# Mutating a nanobody against a putative zinc ribbon protein

The starting design is a nanobody that lays its CDR3 loop across the helices and an adjoining loop of a bacterial putative zinc ribbon domain-containing protein. All structures and binding changes here are computed predictions, not measurements.

Target: MTTYKSCQSCGMPLAKDELGGGTEKDGSKSTKYCSHCYMNGEFTLPHITVDEMKERVKEKIVEFGMPKFIARMFTRNIPKLERWHSRK

Starting nanobody: DVQLVESGGGLVQAGGSLRLSCAASGFTSSDLLLYWGRQAPGKGREWVSGISVSTGSTYYADSVKGRFTISRDNAKNTLYLQMNNLKPEDTALYYCARGGFGMGALGYWGQGTQVTVSS

Folding the sequences together gives this model.
């Protein structure tokens, strides 16, 4: 019963996910990944690289109103999330 | 859960000063930056100032450099924004926030405290 505070794919706080987490193959809620990253036991973008995820997240942060250098600060540590520890 | 409560807003004449406070509760997480943002009526959100959790380095939007100072009190888990030489353009709802990795940058905000600067 590991309770993660944030999505281990993109960093989104799981408490802020409007759907309460992604879904496992059996329909139960993931405790590790948010609903935007994970459905039916699989990542929604299963082939995305960590560099591509950093760019997507950077774009969202800038869209929210932050300058690019701040967005880079938040995204340089995405590789530390568990999804990205694997070889891919 | 994390909660952020801002205080210290109010009505002030141009040229005046205010000090905003943000009381934070519940966390010790992998936060990277504590920050203030603001949103004027009918306008988009604007990042104002941040302080790095790990280094204590401070950062400011160009529009507030030299006038605003961010600081924190680790013993009280409180973030501050000292605002000097206020201008009518500084009128906005000011909110504090905590950001972690990635999309966690947008993770937690307070409800905000209103600052109104009159001519």
């Amino acid at each position: 019963m590991t309770t993660y505070k944030s999505c281990q794919s993109c960093g989104m706080p799981l408490a802020k996910d409007e759907l309460g987490g992604g879904t496992e193959k059996d329909g139960s809620k993931s405790t590790k990944y948010c609903s935007h990253c994970y459905m039916n036991g699989e990542f929604t973008l299963p082939h995305i690289t960590v560099d591509e995820m950093k760019e997507r997240v950077k774009e969202k942060i800038v869209e929210f109103g932050m300058p690019k250098f701040i967005a880079r600060m938040f995204t340089r540590n995405i590789p530390k999330l568990e999804r990205w520890h694997s070889r891919k | 859960d994390v909660q952020l409560v801002e205080s210290g807003g109010g009505l002030v004449q141009a040229g005046g000063s205010l000090r905003l406070s943000c009381a934070a509760s519940g966390f010790t997480s992998s936060d990277l930056l504590l920050y203030w943002g603001r949103q004027a009526p009918g306008k988009g959100r604007e990042w104002v100032s941040g302080i790095s959790v790990s280094t204590g380095s401070t950062y400011y939007a160009d529009s507030v450099k030299g006038r605003f100072t961010i600081s924190r009190d680790n013993a009280k888990n409180t973030l501050y924004l000292q605002m000097n030489n206020l201008k009518p353009e500084d009128t906005a709802l000011y909110y504090c926030a905590r950001g972690g990795f990635g999309m966690g940058a947008l993770g937690y905000w307070g409800q905000g405290t209103q600052v109104t600067v009159s001519s």

Numbering is sequential along each chain, not by an antibody scheme. In CDR3, Gly102, Met103 and Gly104 form backbone hydrogen bonds with target Phe74, Cys10 and Gly11, respectively. CDR1 gathers around target Phe74, while CDR2 and framework residues cover a hydrophobic stretch of the target from Phe64 to Met73.

## Tryptophan in place of Ala105

This CDR3 mutation makes the modelled interaction much weaker. Alanine fits against target Ile61 and Phe74, whereas the tryptophan variant cannot be placed reliably. There is probably too little room for a large ring.

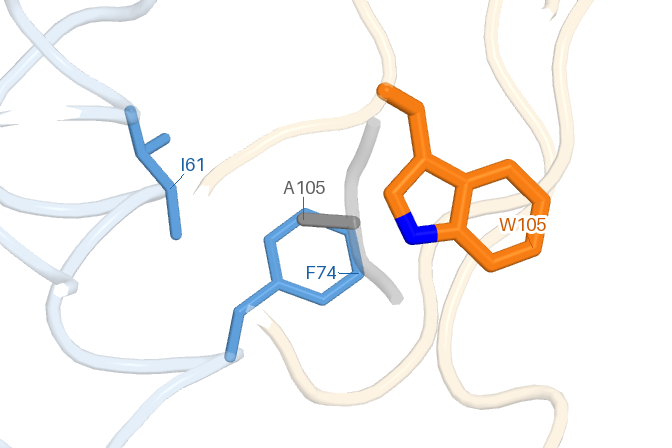
Tryptophan (orange) in place of Ala105 (gray), overlaid on the earlier pose beside target Ile61 and Phe74 (blue). Throughout, dashed lines are the polar contacts of just the one model drawn; the description keeps to bonds found in a majority of the models.

## Tryptophan in place of Gly104

The variant is predicted to bind far more weakly. Glycine hydrogen-bonds to the backbone of target Gly11, but tryptophan yields no dependable pose, perhaps because its double ring is too bulky here.

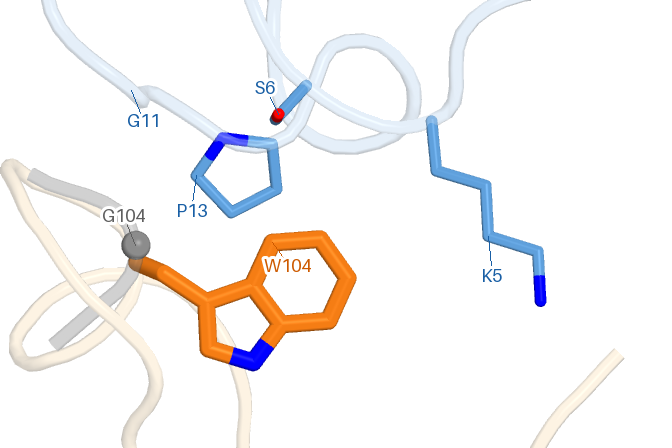
Tryptophan in place of Gly104, with target Ser6, Gly11 and Pro13.

## Tyrosine in place of Gly107

The modelled interaction gets stronger, and this variant becomes the working design. Where glycine only grazes target Pro13 and Lys16, tyrosine rests against both and reaches Met12. Its flat ring seems to cover nonpolar surface that CDR3 previously left open.

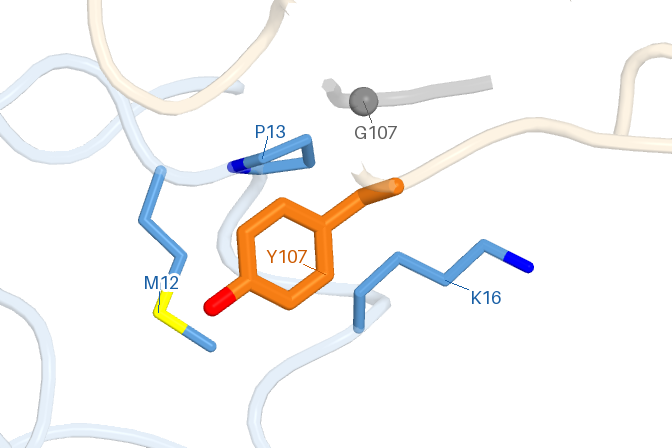
Tyrosine in place of Gly107, with target Met12, Pro13 and Lys16.

## Alanine in place of Met103

Predicted binding weakens, so methionine stays. Alanine keeps the backbone bond to target Cys10 and still touches Cys10 and Met12, but falls short of Val57 and Lys60. Binder Trp47 also loses target Ile70. Methionine's reach from the target's loop to its helix appears useful.

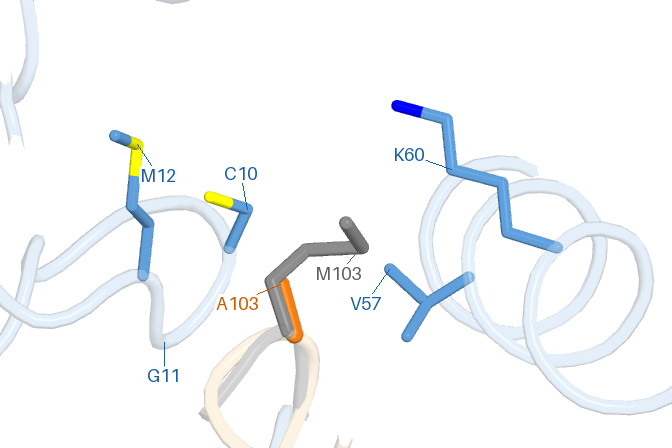
Alanine in place of Met103, with target Cys10, Met12, Val57 and Lys60.

## Serine in place of Met103 and valine in place of Tyr108

Together these mutations greatly weaken the modelled interaction. The original side chains lie against target Cys10, Met12, Val57 and Lys60 (methionine) and Pro13 and Lys16 (tyrosine). The variant has no trustworthy pose. Lost packing is a plausible cause, though neither mutation can be singled out.

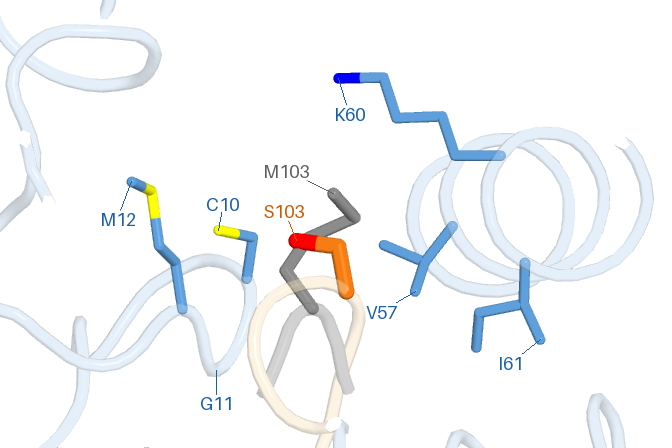
Serine in place of Met103, with target Cys10, Met12, Val57 and Lys60.

## Isoleucine in place of Tyr107

This variant is predicted to bind much more weakly than the working design. Isoleucine touches target Met12, Pro13 and Lys16 just as tyrosine does, so the contacts do not explain the drop. An aromatic face may simply suit proline better than a branched chain.

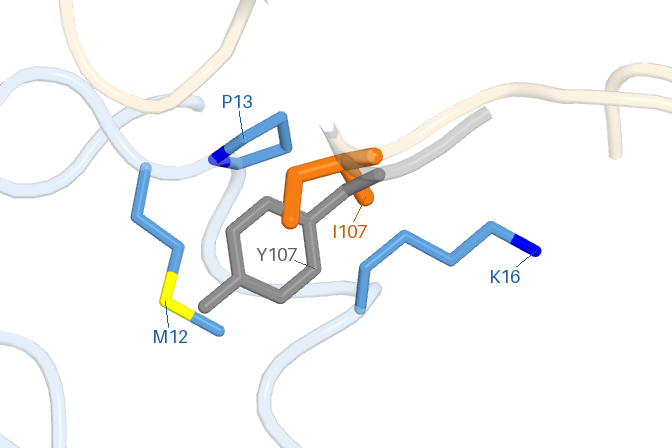
Isoleucine in place of Tyr107, with target Met12, Pro13 and Lys16.

## Isoleucine in place of Tyr35 and aspartate in place of Gly102

The modelled interaction becomes far weaker. In CDR1, isoleucine retains target Met66 and adds Phe74. In CDR3, aspartate exchanges glycine's backbone bond to target Phe74 for a hydrogen bond to Ser6 and contact with Gly11. Binder Met103 also loses its bond to target Cys10, suggesting that the pair unsettles the loop.

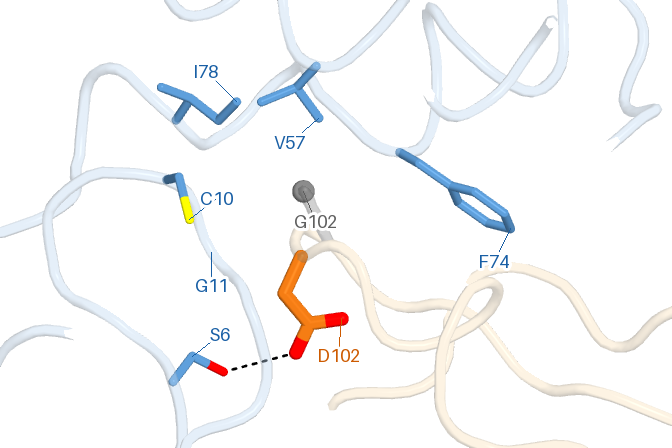
Aspartate in place of Gly102, with target Ser6, Gly11 and Phe74.

## Isoleucine in place of Met103

Binding is predicted to be weaker. Isoleucine preserves methionine's contacts, but neighbouring Gly104 loses its backbone bond to target Gly11. Branching close to the main chain may disturb the local pairing.

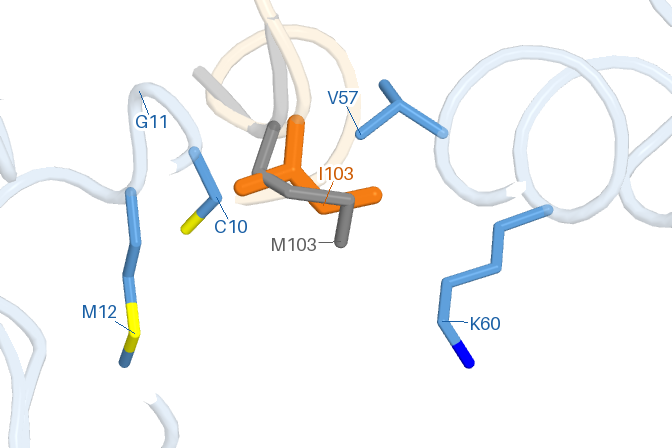
Isoleucine in place of Met103, with target Cys10, Gly11, Met12 and Val57.

## Aspartate in place of Met103

Aspartate weakens the modelled interaction sharply. It forms a salt bridge with target Arg56 but leaves Met12 and Val57, and the pose shifts. The backbone bonds to target Cys10, Gly11 and Phe74 all disappear. A new charge pair apparently cannot replace the hydrophobic fit and backbone pairing.

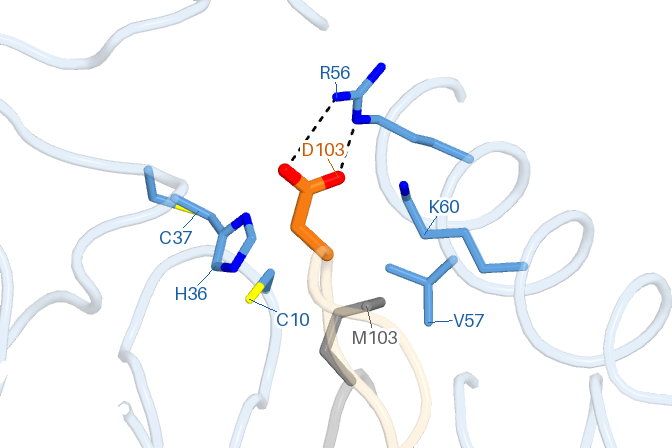
Aspartate in place of Met103, with the old binder overlaid on the new pose near target Cys10, His36 and Arg56.

## Isoleucine in place of Leu32 and histidine in place of Gly104

This variant is predicted to bind more tightly, and both mutations join Tyr107 in the working design. Isoleucine, like leucine, sits against target Phe74. Histidine keeps the backbone bond to target Gly11 and adds contact with Pro13, while binder Phe101 loses target Leu81. The added ring, smaller than tryptophan's, may help, but neither mutation is tested alone.

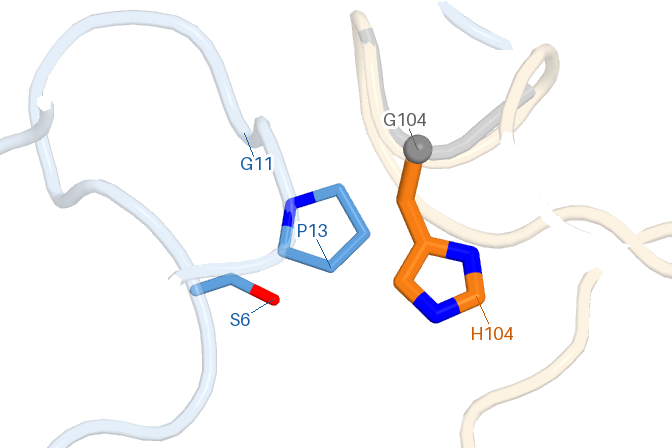
Histidine in place of Gly104, with target Ser6, Gly11 and Pro13.

## Arginine in place of Leu33

The modelled interaction gets much weaker. Leucine nestles against target Ile70 and Phe74. Arginine trades Ile70 for Met73 and brings its positive charge near target Arg76, and hydrogen bonds to target Phe64 and Cys10 are lost elsewhere. Both repulsion and a charge on hydrophobic surface probably cost something.

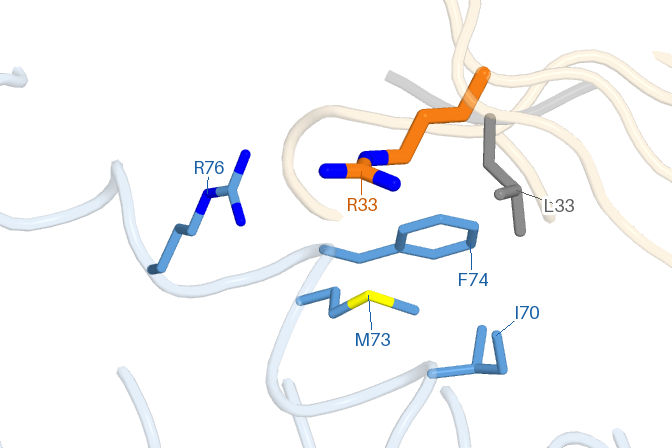
Arginine in place of Leu33, with target Ile70, Met73, Phe74 and Arg76.

## Tyrosine in place of Ala105

Predicted binding falls steeply. Tyrosine keeps alanine's partners, adds target Phe64 and Met66, and hydrogen-bonds to the backbone of Lys60 and Ile61. However, binder Arg45 loses target Phe64, and binder Tyr35 loses target Phe74. The ring seems to make room by displacing its neighbours.

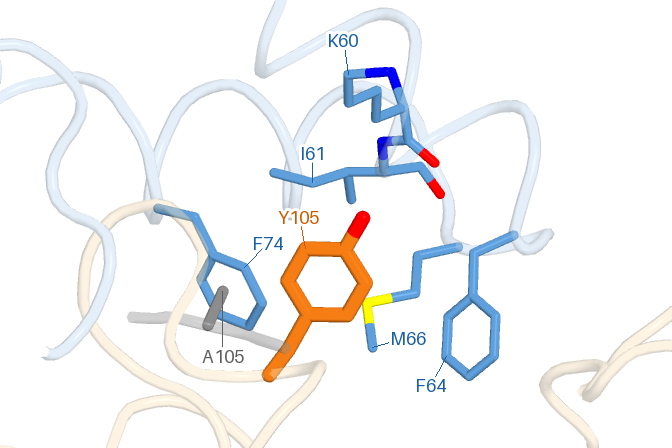
Tyrosine in place of Ala105, with target Lys60, Ile61, Phe64, Met66 and Phe74.

## Glutamate in place of Phe101

The modelled interaction strengthens, and the working design takes on this CDR3 mutation. Phenylalanine touches only target Asn77 at this stage. Glutamate also contacts Thr75 and Ile78, and hydrogen-bonds to the backbone of Asn77 and Ile78. Carboxylates readily accept bonds from backbone amides, which may outweigh the loss of binder Arg45's bond to target Phe64.

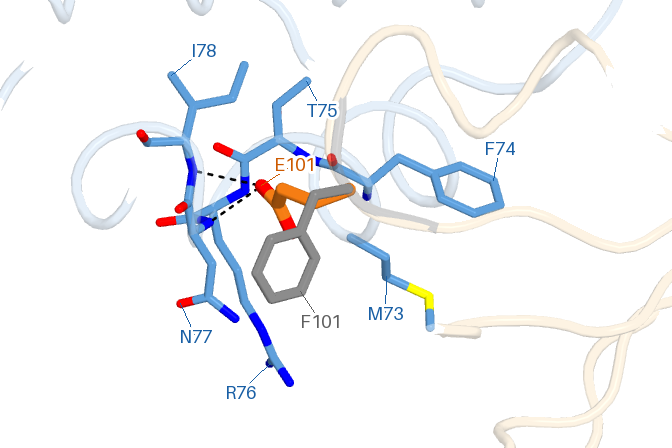
Glutamate in place of Phe101, with target Thr75, Asn77 and Ile78.

## Lysine in place of Leu33 and leucine in place of Tyr35

The pair is predicted to bind far more weakly. Leucine retains tyrosine's contacts with target Met66 and Phe74, while lysine moves from target Ile70 to Met73. Binder Ile32 loses target Phe74, and binder Glu101 loses its bond to target Asn77. The resemblance to arginine at position 33 hints at a misplaced charge, although either mutation could contribute.

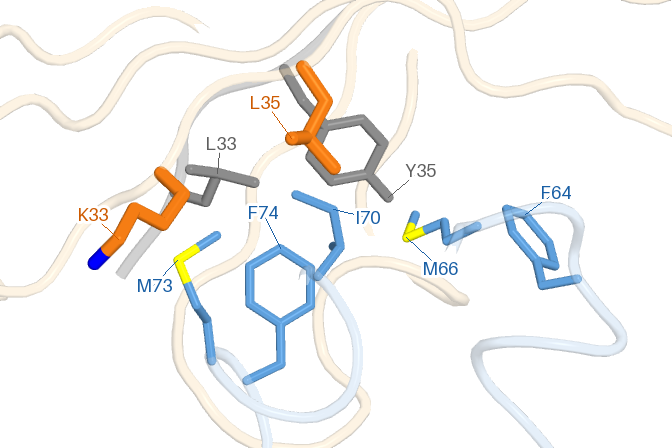
Lysine in place of Leu33 and leucine in place of Tyr35, with target Met66, Ile70, Met73 and Phe74.

## Valine in place of Leu33

With valine, the modelled interaction is weaker. It keeps target Phe74 but touches Met73 instead of Ile70. Being hydrophobic seems insufficient here without leucine's length and shape.

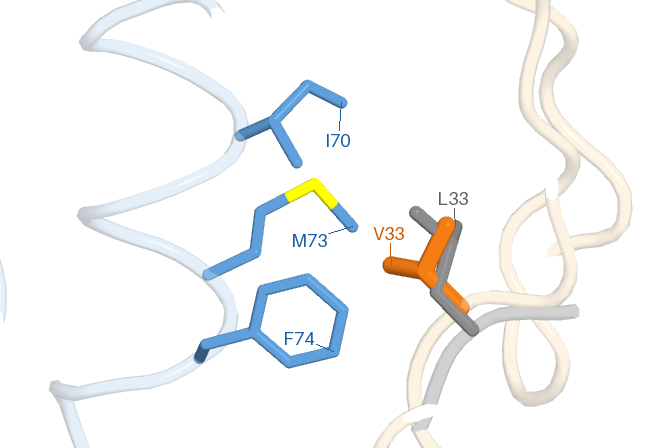
Valine in place of Leu33, with target Ile70, Met73 and Phe74.

## Aspartate in place of Tyr108

Much weaker binding is predicted. Tyrosine lies against target Pro13 and Lys16, whereas aspartate leaves the proline and scarcely reaches the lysine. Ring packing appears more valuable here than an opposite charge on a short side chain.

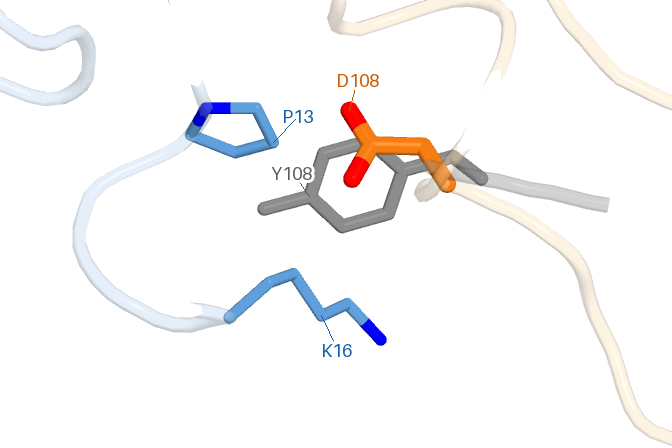
Aspartate in place of Tyr108, with target Pro13 and Lys16.

## Alanine in place of Gly99

The modelled interaction weakens greatly, so glycine stays. Alanine presses on target Phe74, which glycine only brushes, but binder Tyr35 loses that ring. Binder Glu101 also loses its contact with target Thr75 and its bond to Asn77. Even a methyl group may crowd this part of CDR3.

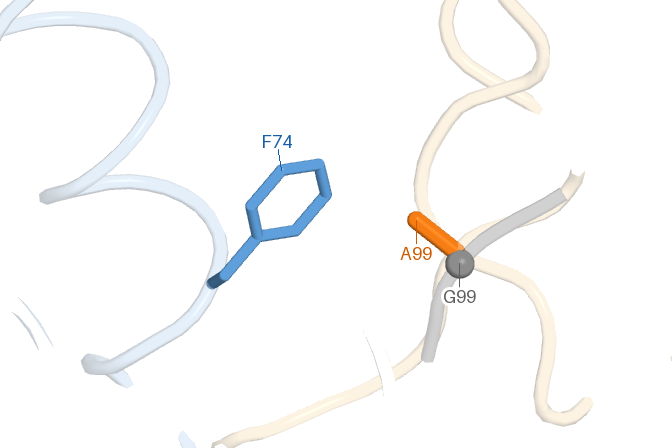
Alanine in place of Gly99, with target Phe74.

## The resulting design

The best design overall has isoleucine in place of Leu32, glutamate in place of Phe101, histidine in place of Gly104 and tyrosine in place of Gly107. It is predicted to bind far more tightly than the starting nanobody, with a confidently modelled interface.

Final nanobody: DVQLVESGGGLVQAGGSLRLSCAASGFTSSDILLYWGRQAPGKGREWVSGISVSTGSTYYADSVKGRFTISRDNAKNTLYLQMNNLKPEDTALYYCARGGEGMHALYYWGQGTQVTVSS

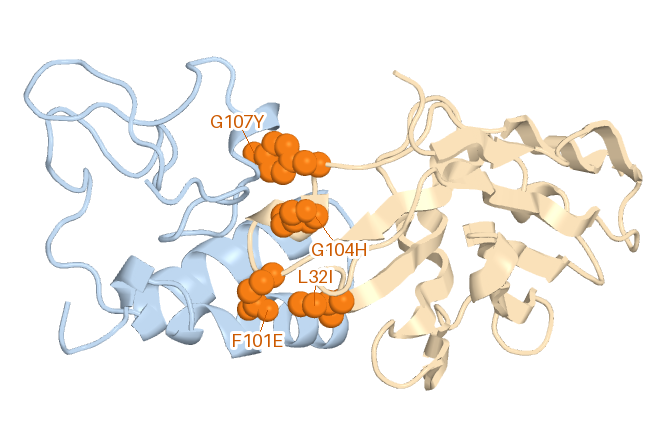
The final complex, with the target pale blue, the binder pale orange and the mutated side chains as orange spheres.

## What this target wants from a binder

The predictions favor a CDR3 whose positions 102 to 104 pair with the backbone of target Phe74, Cys10 and Gly11, with a long, unbranched methionine at 103 bridging loop and helix. They favor tyrosines at 107 and 108 over target Pro13 and Lys16, and a hydrogen-bond acceptor, glutamate, at 101. Histidine at 104 and isoleucine at 32 are supported only as a pair. Binder Leu33, Tyr35, Trp47, Tyr59 and Leu106 cover the target's hydrophobic face, although of these only Leu33 is tested alone.

The modelled results argue against positive charge or a shorter chain at binder position 33, short or branched replacements at 103, tryptophan at 104, isoleucine at 107 and aspartate at 108. Gly99 and Ala105 are best left small, since added contacts there come at the expense of existing ones nearby.